# Fitting a minibinder to a helical site on a DUF4337 protein

An aspartate sits partway along a helical surface lined with isoleucines and lysines on the target, a DUF4337 domain-containing protein from Silvanigrellaceae. A 72-residue minibinder lies along this surface. All structures and binding effects here are computed predictions, not laboratory measurements.

Target: MEIIEDPTERIKENITHEAVHKSNEKNIMLYAITSAFYAILTATTGLLAGYYSNEAMIEQIKASDQWAYYQSKSIKMNIAESKLEILKSLKLKTDESTLHKVENYKLELASISSDAKEKESNSKLFLKKHVQFAKSVTLFQVAIGMTAFAILTRKRIFWYISMAFAFGGLYFFGLGLF

Starting binder: SKNEDEAEKQAALQAVAQVIQAGASPAEVRAEAMKQLDRLDQIDKNVDKDYAEISAALMAGIKDNNKHFPSN

Predicted starting complex, target first:
């Protein structure tokens, strides 16, 4: 007596394996597309973070140049004031050109100080933007890592966690833009 | 440099005051004052040179920083 294999049961098993295989392929493809999107965001945001770091550095160097200029003018004003004191102590007539130099130096010092402070403020603004984009990059990178865990474990919970980190990344990206 | 420049200014004023305090003739006081005015003028020229050197170094830093970022 031969045991005859049930062809209907084999067909049902094959249909079930095909359906599970197709479902897994769709989920892995979704995670891969999501990871690719996060990688593009990471690369773009990384360029912005680098750009604003560079702009912050340039503005700080320009501010330092303005403070050096301020120091130069301050010394020249002190020299002019010392000349006036020497002439006054000798009871000699004060040179009107030197008096105008001191007044002009005071005006220039105020202008140079204002320009230096503006450049420092710009540097601080660009540094704040850099920090926001740097935070955004980090969160997008964690999102890529969570997507990789979703692929490896086949658990959709890690894909949802990756979306949470990606929204955090978008939040800091928006703070850097605005 | 700022402390050095301040010391030079104080030395100029002190030198004139010392000559007056010593009871020097008006001509001797005037000669010392003219000497100190010439010295202050030399310091003024050196300040311009010192700033030019500092500014050139700072601008070189900007040029080097720009080499690390694509720009056109």
């Amino acid at each position: 007596m031969e045991i005859i294999e049930d062809p209907t049961e084999r067909i049902k098993e094959n249909i079930t394996h095909e359906a599970v295989h197709k479902s897994n392929e769709k989920n892995i493809m979704l995670y891969a597309i999501t990871s690719a999107f996060y990688a593009i965001l990471t690369a773009t945001t990384g360029l912005l973070a680098g750009y604003y770091s560079n702009e912050a550095m340039i503005e700080q160097i320009k501010a330092s140049d303005q403070w050096a200029y301020y120091q130069s003018k301050s010394i020249k004003m002190n020299i002019a004031e010392s000349k006036l004191e020497i002439l006054k102590s000798l009871k000699l007539k004060t040179d009107e050109s030197t008096l105008h130099k001191v007044e002009n130096y005071k005006l220039e010092l105020a202008s140079i100080s204002s320009d230096a402070k503006e450049k420092e403020s710009n540097s601080k603004l660009f540094l704040k933007k850099h920090v926001q984009f740097a935070k955004s990059v980090t969160l997008f990178q964690v999102a890529i890592g969570m997507t990789a865990f979703a692929i490896l474990t086949r658990k959709r919970i890690f894909w949802y966690i990756s979306m949470a980190f990606a929204f955090g990344g978008l939040y800091f990206f928006g703070l850097g833009l605005f | 440099s700022k402390n050095e420049d301040e010391a030079e200014k104080q030395a100029a004023l002190q030198a004139v005051a010392q000559v007056i305090q010593a009871g020097a003739s008006p001509a001797e006081v005037r000669a010392e004052a003219m000497k100190q005015l010439d010295r202050l003028d030399q310091i003024d020229k050196n300040v311009d040179k010192d700033y030019a050197e500092i500014s050139a170094a700072l601008m070189a830093g900007i040029k080097d920083n720009n080499k690390h970022f694509p720009s056109n």

Each candidate adds mutations to the running best, initially the starting binder.

## 1. D41A and Y51L

Q: Do D41A and Y51L reduce predicted binding?

A: Yes, sharply. Binder Asp41 forms a salt bridge with target Lys83, while binder Tyr51 hydrogen-bonds to target Asp65 and rests against Ala68, Tyr69 and Ser72. With both replaced, the binder cannot be placed reliably.

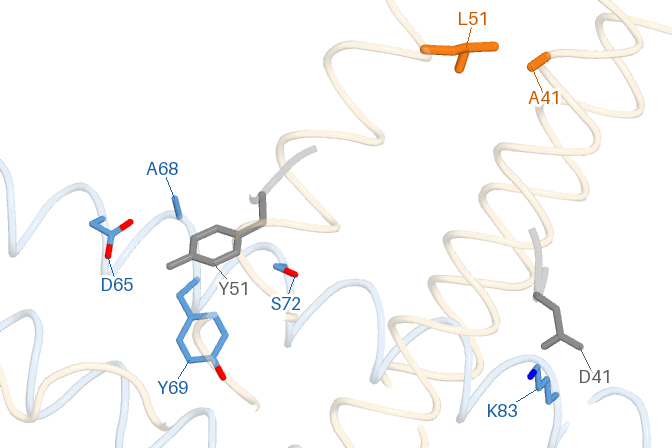
Y51L and D41A overlaid on the earlier pose, with old side chains gray, new ones orange, and target Asp65, Tyr69 and Lys83 blue. Only one of the repeated predictions is pictured each time, with dashes for its possible hydrogen bonds; a bond that most other predictions lack is treated as absent in the text.

## 2. D41L

Q: Would D41L alone be considered affinity-maturing?

A: No, it severely erodes predicted affinity, leaving no dependable pose. Leucine cannot pair with the charge of target Lys83, which suggests that the salt bridge matters.

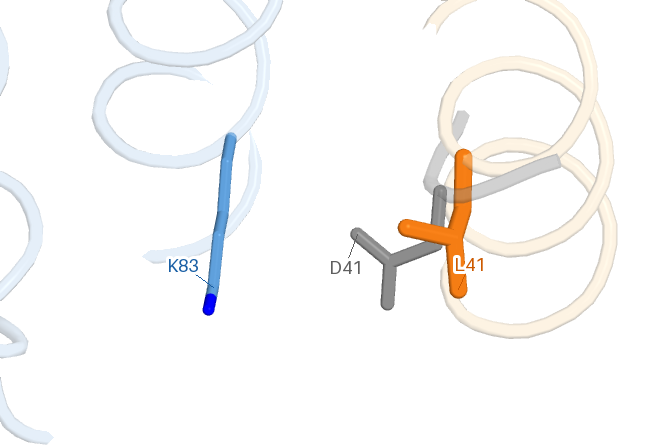
D41L beside target Lys83.

## 3. V16E and L37K

Q: Judge the candidate with V16E and L37K: does modelled binding drop?

A: Yes, steeply, and no convincing complex emerges. Originally, binder Val16 grazes target Ser89, and binder Leu37 leans on target Lys83 and Ile86. The new lysine may repel Lys83, though either mutation could be responsible.

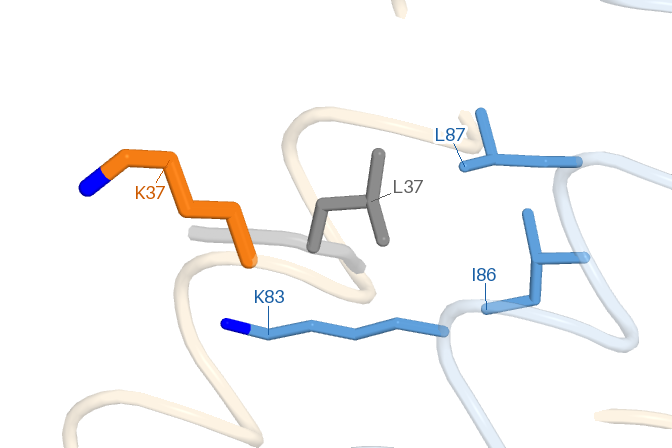
L37K overlaid on the earlier pose, near target Lys83, Ile86 and Leu87.

## 4. D48N

Q: If the binder carried D48N, would predicted binding get stronger?

A: No, it would weaken, and the pose becomes uncertain. Binder Asp48 forms a salt bridge with target Lys76. Asparagine is similar in shape but neutral, so lost charge is the likely cause.

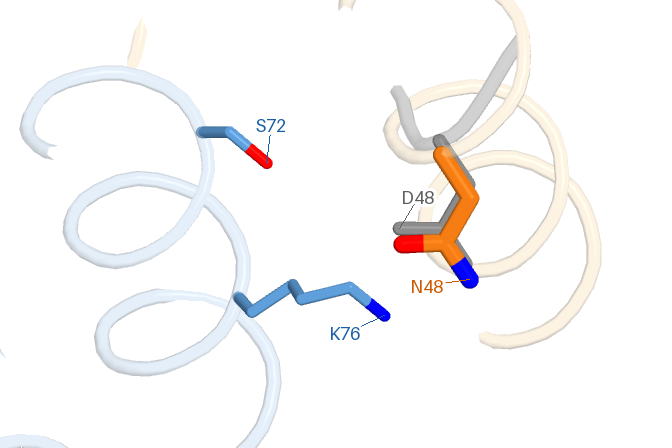
D48N near target Ser72 and Lys76.

## 5. F69L

Q: Does F69L reduce computed binding?

A: No, binding holds. In the binder's loop, Phe69 touches target Gly50 and Asn54. Leucine keeps the Asn54 contact, with small shifts elsewhere, so the ring seems dispensable. A tie leaves the running best unchanged.

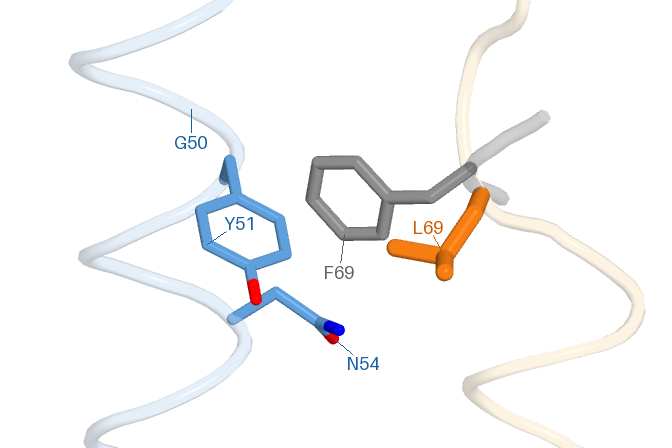
F69L beside target Gly50, Tyr51 and Asn54.

## 6. Y51S

Q: Would Y51S count as affinity-maturing?

A: No, predicted affinity falls greatly, and the binder has no clear placement. Serine keeps a hydroxyl but is probably too short to reach target Asp65 or cover Ala68, Tyr69 and Ser72 as tyrosine does.

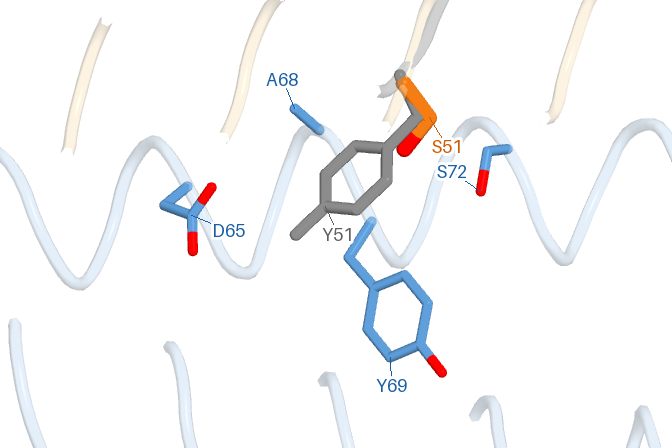
Y51S facing target Asp65, Ala68, Tyr69 and Ser72.

## 7. D44F and S55T

Q: Judge D44F with S55T: does predicted binding drop?

A: Yes, heavily, with no trustworthy pose. Phenylalanine cannot reproduce binder Asp44's salt bridge to target Lys76, and branched threonine might disturb binder Ser55's hydrogen bond to target Asp65. Their effects cannot be separated.

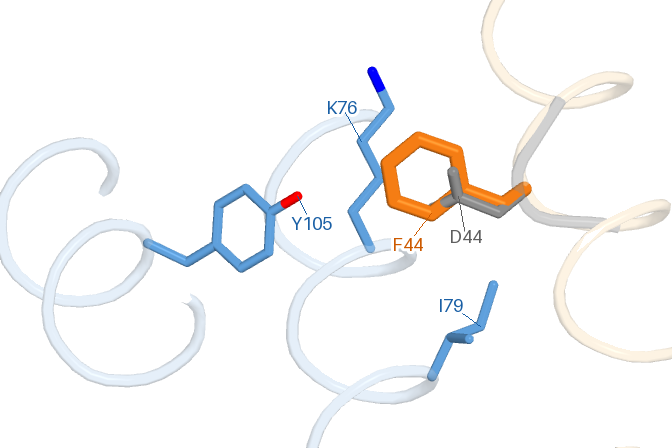
D44F near target Lys76, Ile79 and Tyr105.

## 8. L58N

Q: If the binder carried L58N, would modelled binding get stronger?

A: Yes, it would. Binder Leu58 lies against target Ile61, Ser64 and Asp65. Asparagine gives up Ser64, keeps the others and adds a hydrogen bond to Asp65, whose carboxylate plausibly prefers an amide neighbor to a hydrocarbon. This becomes the running best.

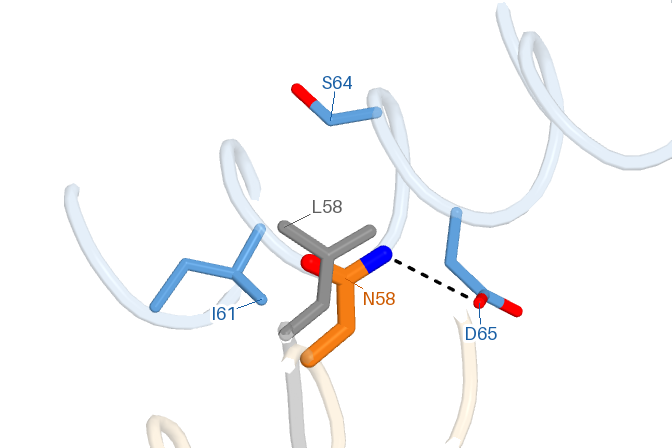
L58N beside target Ile61, Ser64 and Asp65.

## 9. I20M and N72K

Q: Do I20M and N72K reduce predicted binding?

A: No, it holds. Binder Ile20 has no lasting target contact, and methionine only brushes target Ser89. Binder residue 72 skims target Tyr51 either way. Both positions look peripheral, and neither mutation is kept.

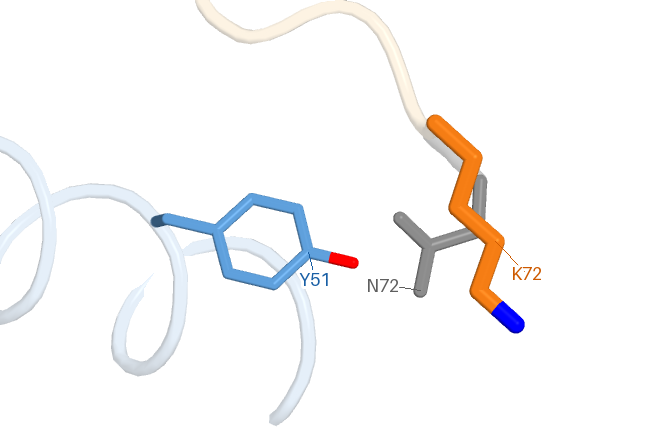
N72K near target Tyr51.

## 10. F69Y

Q: Would F69Y be considered affinity-maturing?

A: No, computed affinity stays flat. Tyrosine still touches target Gly50 and Asn54 and adds target Tyr51, but loses the running best's backbone hydrogen bond to Asn54. These changes may cancel, and binder Phe69 stays.

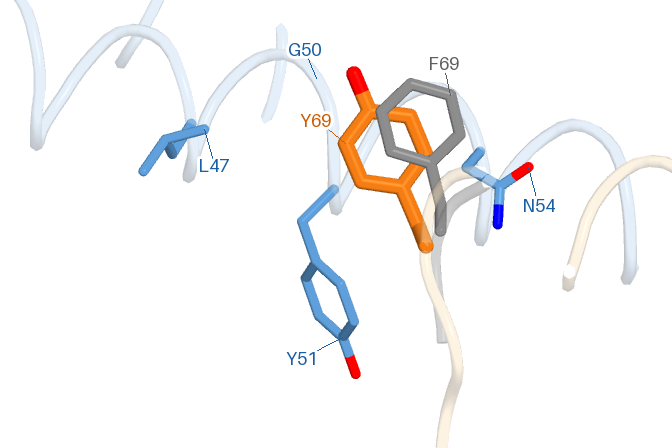
F69Y among target Leu47, Gly50, Tyr51 and Asn54.

## 11. Y51K and P70A

Q: Judge Y51K with P70A: does modelled binding drop?

A: Yes, drastically, leaving the complex ill-defined. Binder Pro70 only grazes target Tyr51, so the likelier cause is losing the binder's Tyr51 ring from target Ala68, Tyr69 and Ser72, as with Y51S. A positive charge near target Asp65 apparently cannot compensate.

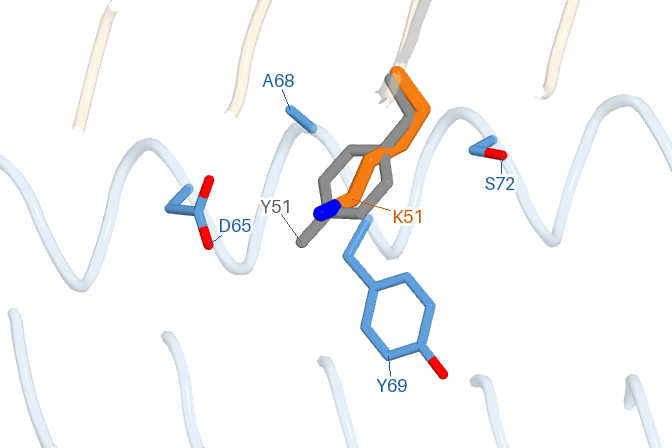
Y51K facing target Asp65, Ala68, Tyr69 and Ser72.

## 12. K2A

Q: If the binder carried K2A, would predicted binding strengthen?

A: No, it would stay about the same. Lysine and alanine both make only glancing contact with target Gln71, so this side chain seems to contribute little. K2A is set aside.

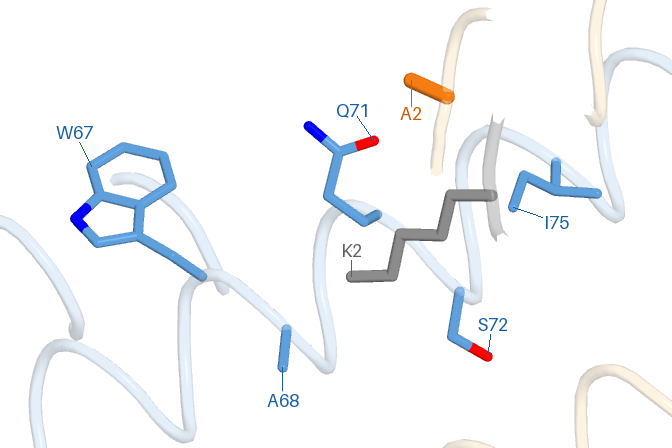
K2A near target Trp67, Gln71 and Ile75.

## 13. I43M and S55H

Q: Do I43M and S55H reduce computed binding?

A: No, they increase it. Methionine preserves binder residue 43's contact with target Ile79, which binder Leu40 now also touches. Histidine keeps serine's hydrogen bond to target Asp65 and presses against it, while binder Met59 loses that contact. Either mutation might improve the fit, and both join the running best.

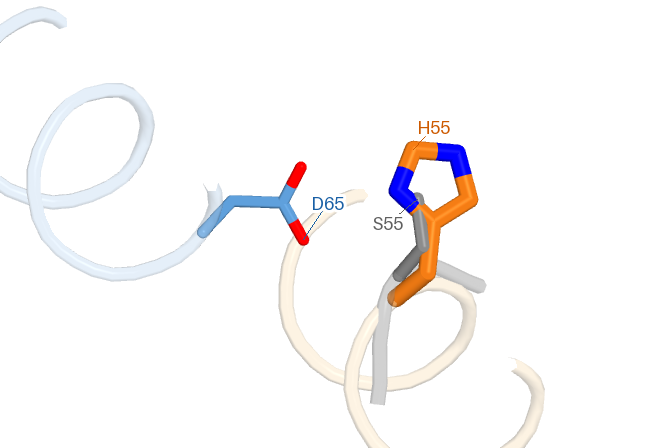
S55H beside target Asp65.

## 14. I54A

Q: Would I54A count as affinity-maturing?

A: No, predicted affinity stays flat, so it is dropped. Alanine loses isoleucine's faint contacts with target Asp65 and Ala68. Binder Tyr51 also lets go of Asp65, hinting that its packing elsewhere matters more than its hydrogen bond in this design.

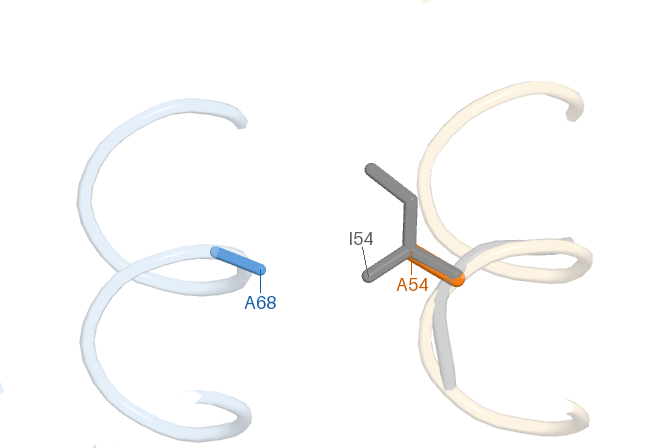
I54A near target Ala68.

## 15. L37E

Q: Judge the L37E candidate: does modelled binding drop?

A: No, it holds steady. Glutamate gives up leucine's packing against target Lys83 and Ile86, only brushing Lys83, and binder Ala33 leaves target Leu90. These losses do not explain the tie, though attraction to Lys83 might offset them. Binder Leu37 stays.

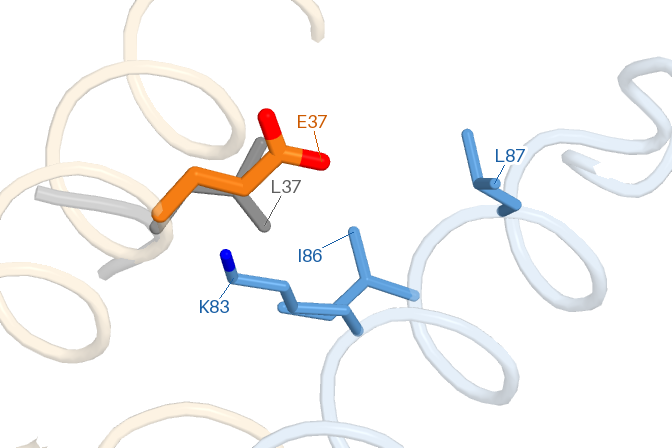
L37E near target Lys83, Ile86 and Leu87.

## 16. A33W and V47K

Q: If the binder carried A33W and V47K, would predicted binding get stronger?

A: No, it would weaken instead. Tryptophan adds target Ile86 to alanine's contact with Leu90. However, binder Val47 nestles among target Ser72, Ile75 and Lys76, whereas lysine retains only Ile75, which binder Asp5 loses. Repulsion from Lys76 is plausible, but neither mutation is tested alone.

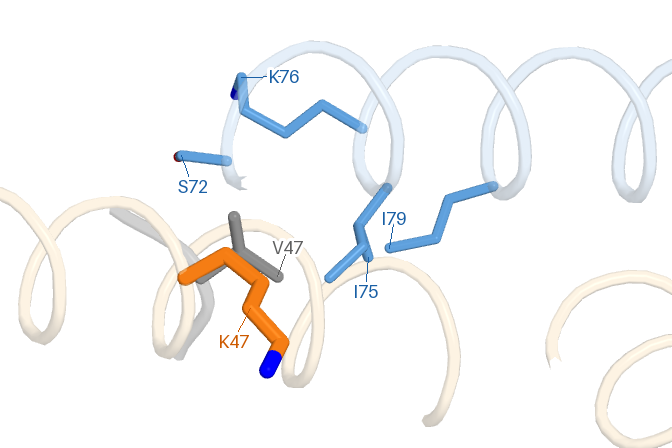
V47K among target Ser72, Ile75, Lys76 and Ile79.

## 17. K9R and N65L

Q: Do K9R and N65L reduce predicted binding?

A: No, they increase it. Binder Arg9 trades lysine's salt bridge with target Glu81 for a hydrogen bond to Ser82 and contact with Asn78. Binder Asn65 hydrogen-bonds to target Asn54; leucine does so through its backbone while settling against Asn54, Met57 and Ile58. Arginine's reach and leucine's nonpolar surface may both help, and the pair is kept.

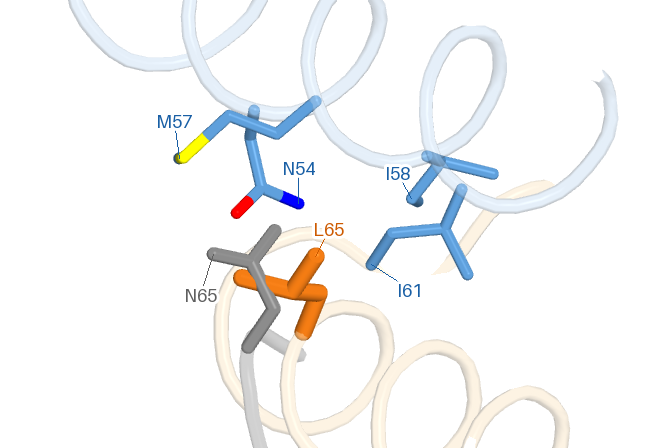
N65L beside target Asn54, Met57, Ile58 and Ile61.

## What this target wants

The best design carries K9R, I43M, S55H, L58N and N65L, and is predicted to bind far better than the start.

Final binder: SKNEDEAERQAALQAVAQVIQAGASPAEVRAEAMKQLDRLDQMDKNVDKDYAEIHAANMAGIKDLNKHFPSN

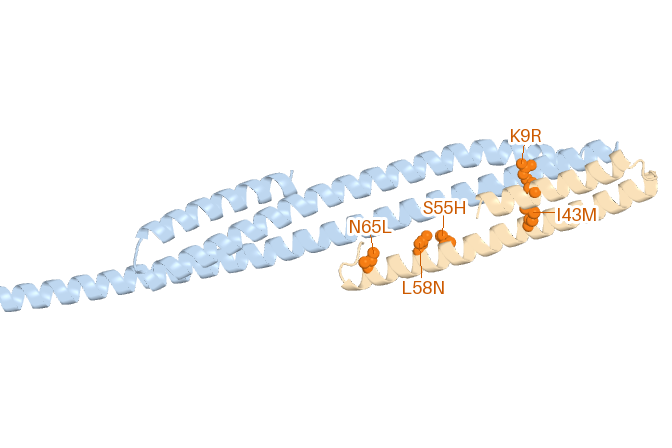
The final complex, with the target pale blue, the binder pale orange and side chains that differ from the start as orange spheres.

The predictions favor acidic binder residues opposite the target's lysines: Asp41 for Lys83, and Asp48 and probably Asp44 for Lys76. They also favor the binder's Tyr51 ring across target Ala68, Tyr69 and Ser72. Target Asp65 suits hydrogen-bond donors, namely binder Asn58 and possibly His55.

Nonpolar binder residues at 13, 40, 43, 47, 62 and 65 cover the target's isoleucines, and binder Arg9 reaches target Ser82, although support for these comes only from modelled contacts and paired mutations. Binder positions 2, 20, 54, 69 and 72 tolerate the mutations tried.

The predictions disfavor neutralizing binder Asp41 or Asp48 and stripping the ring from binder Tyr51. More tentatively, they disfavor lysine at binder positions 37 and 47, where it would face the target's own lysines.